Designing a minibinder for a BON domain

The surface this binder covers pairs a helix with the exposed edge of a strand, with hydrophobic side chains lying between them. It belongs to a BON domain-containing protein from Bacteroidota. Every structure and binding outcome here is a computer prediction, and none has been measured.

Target: MKGKIKIKVLEHLDKKWMNCFEGMEISYEGNNTILSGDIKDEAHLHGILNQIRDLNLKIISLNPSEK

Starting binder: SSNIIKLIVELLVYYLKNNAQVSIKIPSENELIVIITTKKKNKKESKRVKRLIREAEYKVIRKRRARIVEAVKKVKGDYLIFILTIRL

Predicted structure:
């Protein structure tokens, strides 16, 4: 699996955590956080989602991006 | 809880590997909404997407002890939108 994705997370995640999410950028939508970036493979996606959970954040949606 | 992450990843991988336009919403810890979009005038593509949905139920969803509890098809402009509610 390879491609761009946007992951919406409940609550504001401080940008100091940006380096915990390999290949992802942090932006905001209201009070929520958007993690955007290129996913290299399945293991990369697993890692991003697990790190969101390790920070006790709730995942709202996952939206693969069109090219 | 770790089961929902595995299910999310496997569904995304399944649909993306099969060239389907997919997104996932997570309204609660026990529920996923999977949205698959295709162009309505391409009958071959619409049939293919319906088959992908049926196969994913057995190959992915039931393996994670989840079930499709509702499936809805909507037409929006030139698109067919398949909305699946999955309960864990």
């Amino acid at each position: 699996m390879k491609g761009k994705i946007k992951i919406k997370v409940l609550e504001h995640l401080d940008k100091k955590w940006m380096n915990c999410f390999e290949g992802m950028e942090i932006s905001y939508e209201g009070n929520n956080t958007i993690l955007s970036g290129d996913i290299k493979d399945e293991a990369h996606l697993h890692g991003i989602l697990n790190q969101i959970r390790d920070l006790n954040l709730k995942i709202i949606s996952l939206n693969p991006s069109e090219k | 809880s770790s089961n929902i992450i595995k299910l999310i990843v496997e569904l995304l991988v399944y649909y993306l590997k099969n060239n389907a336009q997919v997104s996932i919403k997570i309204p609660s810890e026990n529920e996923l909404i999977v949205i698959i979009t295709t162009k309505k005038k391409n009958k071959k593509e619409s049939k293919r997407v319906k088959r992908l949905i049926r196969e994913a139920e057995y190959k992915v969803i039931r393996k994670r002890r989840a079930r499709i509890v509702e499936a809805v098809k909507k037409v929006k402009g030139d698109y067919l939108i398949f909305i699946l509610t999955i309960r864990l």

The 88-residue binder lays its first helix across the target's helix, from Glu42 to Arg53. Its first strand and the following loop pair with the target's strand at Ile60 and Leu62. Each round edits the working design, the best binder so far.

Is S1L + I24P, at the binder's tip and in its first strand, predicted to make a worse binder?

Result: Yes, far worse. Ser1 had hydrogen bonded to the target's Arg53, and Ile24 backbone to backbone with its Leu62. No reliable complex emerges. Leucine lacks serine's hydroxyl and proline lacks a backbone NH, so either edit could be responsible.

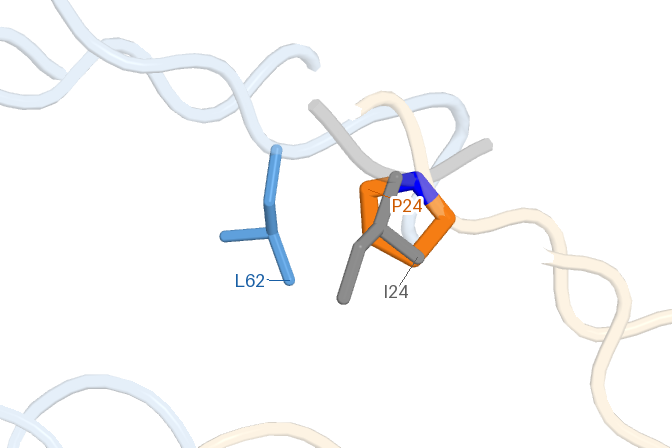
I24P beside the target's Leu62, with the old side chain gray, the new one orange and target residues blue. Only one of the repeated predictions is pictured each time, with dashes for its possible hydrogen bonds; the text follows the consensus of the predictions, so the two can differ.

Would you expect K6F + V9D, both in the first helix, to help the binder engage?

Result: No, it is predicted to hinder engagement. Lys6 only grazed the target's His46, while Val9 nestled against its Glu42, Leu45 and His46. The variant's position is uncertain. Burying aspartate beside a glutamate is a plausible cause, though Phe6 may contribute.

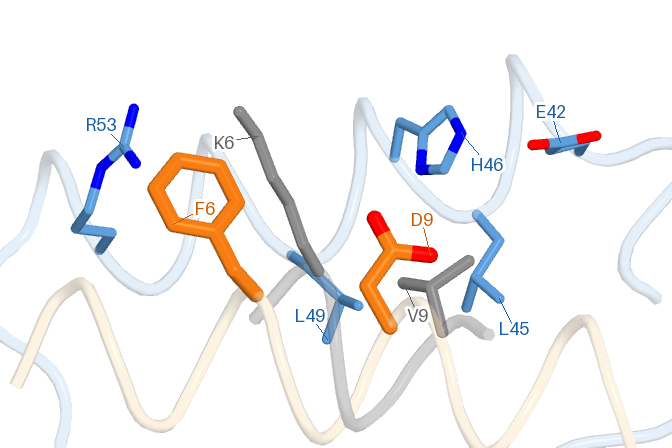
K6F + V9D with the target's Glu42, Leu45, His46, Leu49 and Arg53.

In which direction does E10K, a charge reversal in that helix, push predicted binding?

Result: Sharply downward. Glu10 had no stable contact with the target, and the variant cannot be placed reliably, so contacts do not explain the drop.

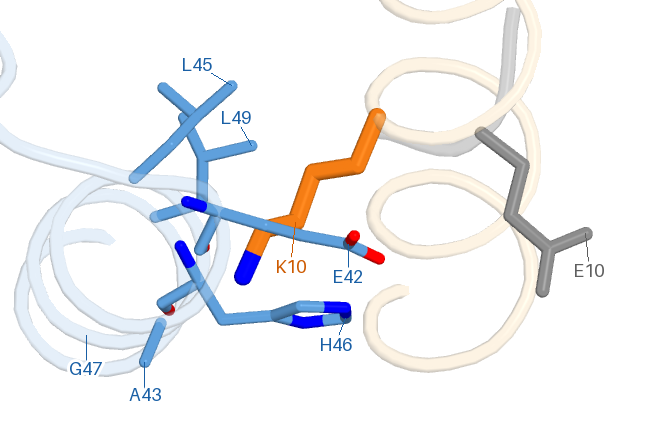
E10K, overlaid on the earlier pose, near the target's Glu42, Ala43 and His46.

Does I8A + I24L, spanning helix and strand, weaken predicted binding?

Result: Yes, it does. Both isoleucines met the target's Leu62, Ile8 by packing and Ile24 through its backbone. No dependable pose remains. Alanine may leave a gap, and leucine may suit a strand less well.

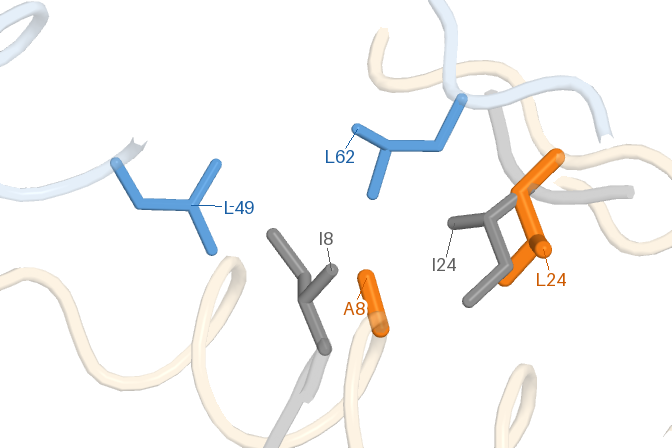
I8A + I24L with the target's Leu49 and Leu62.

Should I24V + I26P, in the strand and following loop, help engagement?

Result: No, the model has it hindering greatly. Ile24 and Ile26 made backbone hydrogen bonds to the target's Leu62 and Ile60, and Ile26 also rested on its Ile59. The new pose is unresolved. Proline could disrupt this pairing, but the edits are not separated.

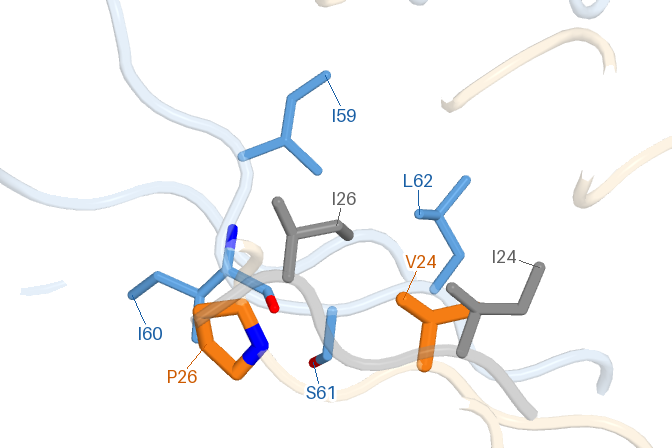
I24V + I26P, overlaid on the earlier pose, along the target's Ile59 to Leu62.

Which way does K6M + S23Y, in helix and strand, move predicted binding?

Result: Nowhere much. Met6 leans on the target's His46, which lysine only brushed. Tyr23 keeps serine's contact with the target's Asn63 and adds packing and a hydrogen bond to its Ser61. However, the binder's Leu12 leaves the target's Leu62 and Pro64, perhaps cancelling the gains.

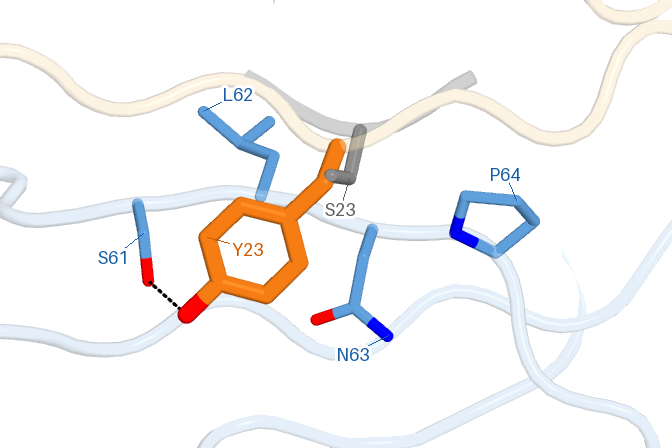
S23Y with the target's Ser61 to Pro64.

Is the binder predicted to be worse after the strand edits S23E + I24V?

Result: Yes, it is. Ser23 lay against the target's Asn63 and Ile24 paired with its Leu62. With no trustworthy pose for the variant, the cause stays unclear.

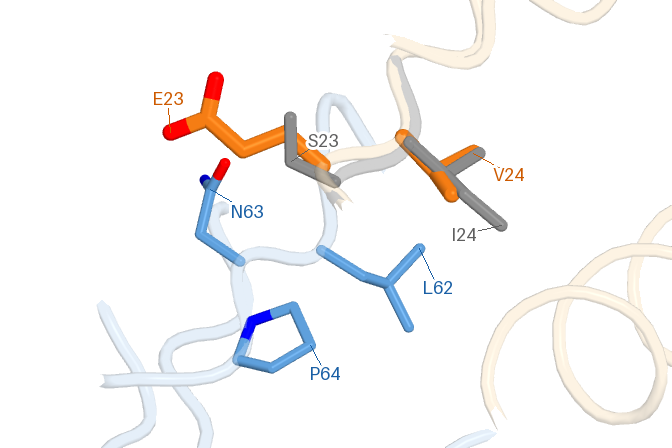
S23E + I24V, overlaid on the earlier pose, with the target's Leu62, Asn63 and Pro64.

Would you expect help from L16V + K25L, in helix and strand?

Result: Yes, predicted engagement improves, and both edits enter the working design. Val16 retains leucine's contacts with the target's Met1 and Pro64. Leu25 settles on the target's Ser61, which lysine hardly reached. The binder's Val22 now meets the target's Pro64, and its Ser23 trades packing on Asn63 for a hydrogen bond. The strand may sit more snugly, though neither edit can take sole credit.

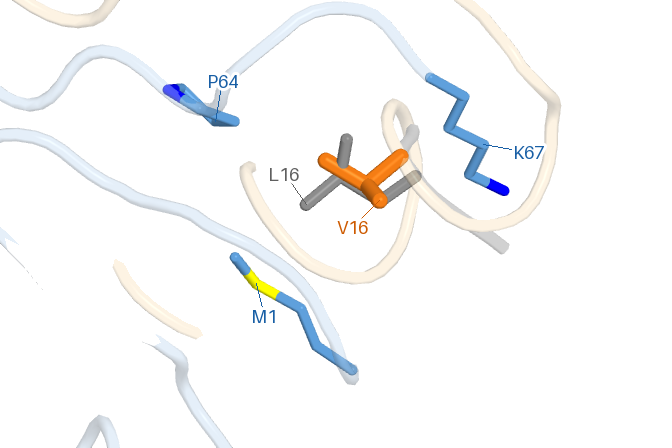
L16V with the target's Met1, Pro64 and Lys67.

Where does K6R + I26E, in helix and loop, send predicted binding?

Result: Far downward. Lys6 had come to rest on the target's His46, while Ile26 touched its Ile59 and paired with Ile60. No convincing complex forms. A charge against hydrophobic Ile59 is probably costly, although Arg6 is not cleared.

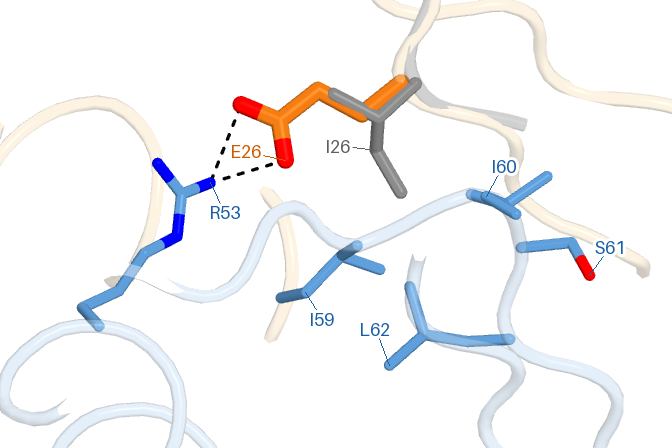
I26E with the target's Arg53 and Ile59 to Leu62.

Does I26Y alone leave a worse binder in the model?

Result: Yes, it does. Tyr26 lies against the target's Lys58 and Ile59 and hydrogen bonds to the Ile59 backbone, but isoleucine's pairing with Ile60 disappears. The binder's Val9 and Val22 also lose the target's Glu42 and Pro64, respectively. The ring seems too bulky to preserve the alignment.

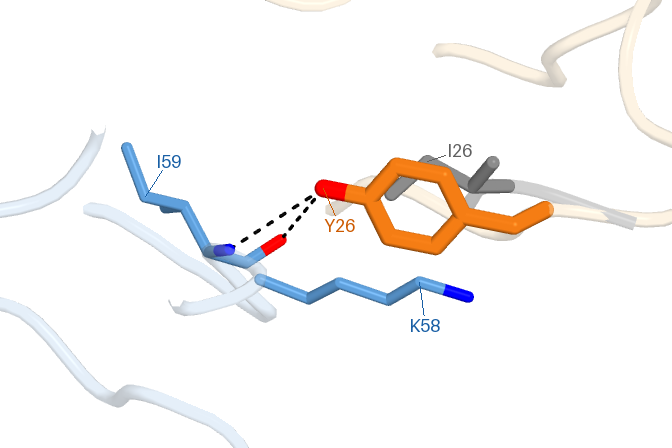
I26Y with the target's Lys58 and Ile59, the old binder overlaid on the new pose.

Would you expect I26V, at the same position, to aid engagement?

Result: Yes, the predicted gain is large, and Val26 joins the working design. It keeps the backbone bond to the target's Ile60 and now nestles against Ile60 as well as Ile59. The binder's Ile24 adds packing on the target's Leu62. Losing one carbon apparently lets the chains fit more closely.

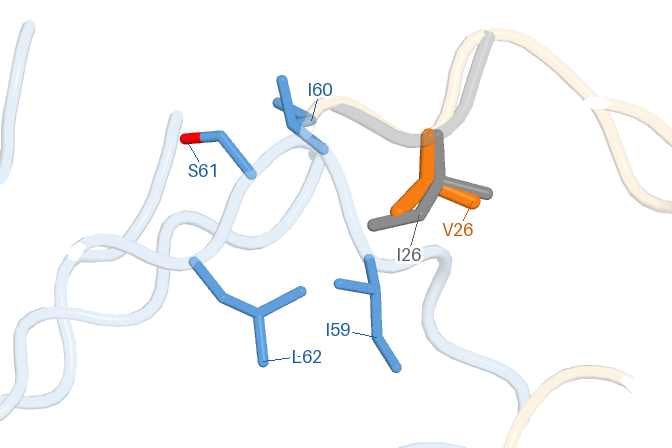
I26V along the target's Ile59 to Leu62.

In which direction do the helix edits V9Y + L12V push predicted binding?

Result: Downward. Tyr9 adds the target's Leu49 to valine's contacts. Val12 keeps the target's Leu62 but swaps its Pro64 for Met1 and Leu45. The binder's Lys17 gains a salt bridge to the target's Glu42, while its Ile8 and Val13 lose the target's Leu62 and Met1, respectively. The helix seems to shift into a poorer fit despite the new contacts.

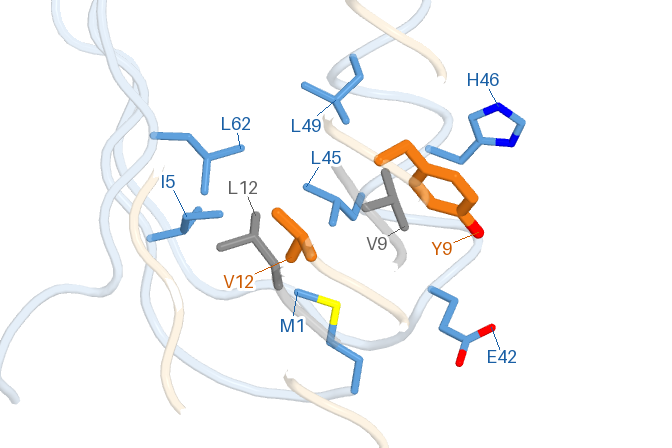
V9Y + L12V with the target's Met1, Glu42, Leu45, Leu49 and Leu62.

Is K6V + K39D, in the first helix and second strand, predicted to worsen the binder?

Result: No, it improves, and both edits are kept. Val6 retreats from the target's His46, and position 39 has no lasting target contact before or after. The binder's Ser1 loses its backbone bond to the target's Arg53, and its Ile5 and Val13 lose Asn50 and Met1. These contacts do not explain the gain.

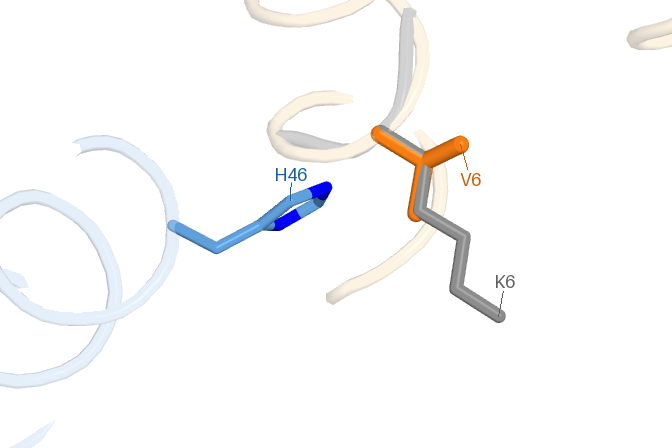
K6V beside the target's His46.

Should V13M + I24V, in helix and strand, help the binder engage?

Result: No, it is predicted to hinder it badly. Met13 keeps valine's contact with the target's Glu42 and also reaches its Met1. Val24 preserves both the packing and the backbone bond with the target's Leu62. The contacts offer no clear explanation.

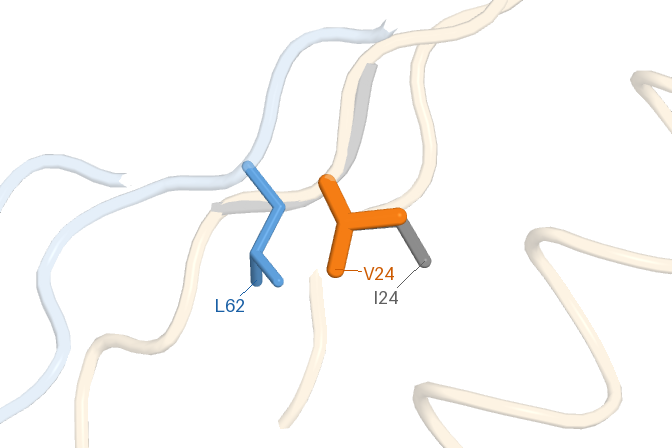
I24V beside the target's Leu62.

Which way does E10K + A20G, in the helix and the loop after it, push predicted binding?

Result: Steeply downward. Lys10 forms a salt bridge with the target's Glu42, which glutamate only skimmed, and Gly20 grazes its Lys67, where alanine had no stable contact. The binder's Ile8 gains the target's Leu49, but its Val22 loses Pro64. Glycine may loosen the approach to the strand.

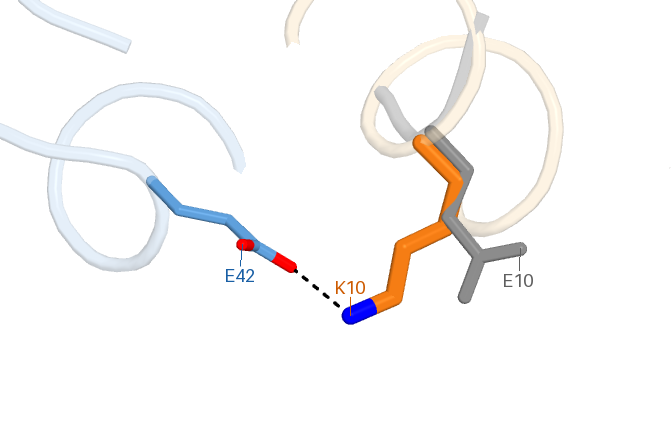
E10K beside the target's Glu42.

Is the binder worse in the model after E10K + I24V?

Result: No, it is about the same, and the working design stays. Lys10 again bridges to the target's Glu42, and Val24 keeps both contacts with its Leu62. The binder's Ile8 and Leu12 gain the target's Leu49 and Leu45, respectively. This casts suspicion on V13M and A20G in the previous two rounds, though neither is tested alone.

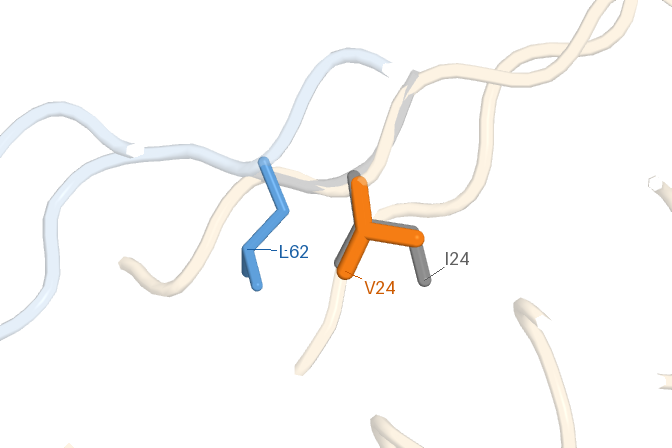
I24V with the target's Leu62.

The best design overall carries K6V + L16V + K25L + I26V + K39D. It is predicted to bind far better than the start, with a confidently modelled interface.

Final binder: SSNIIVLIVELLVYYVKNNAQVSILVPSENELIVIITTDKKNKKESKRVKRLIREAEYKVIRKRRARIVEAVKKVKGDYLIFILTIRL

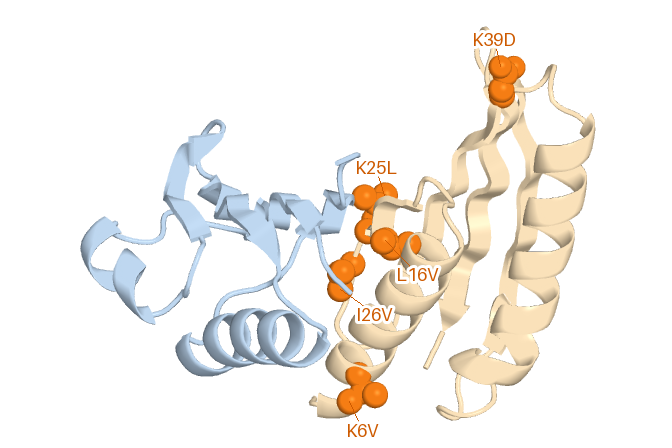
The final complex, with the target pale blue, the binder pale orange and side chains that differ from the start as orange spheres.

The predictions favor a hydrophobic helix face on this target. The binder's Ile5 covers the target's Leu49 and Arg53, Val9 and Val13 lie by its Glu42, and Ile8, Leu12 and Val16 span its Leu62, Pro64 and Met1. Along the target's strand, they favor the binder's Val22 on Pro64, a polar Ser23 beside Asn63, and intact backbone pairing from positions 24 and 26 to Leu62 and Ile60. The clearest preference is for a small, branched hydrophobic residue at binder position 26, where valine beats isoleucine and tyrosine falls short.

The predictions discourage proline at binder positions 24 and 26, acidic residues at 9 and 26, and bulkier ones at 9 and 13, although this evidence comes from paired edits. Salt bridges to the target's Glu42 accompany no predicted gain, so a close fit appears to matter more than added contacts.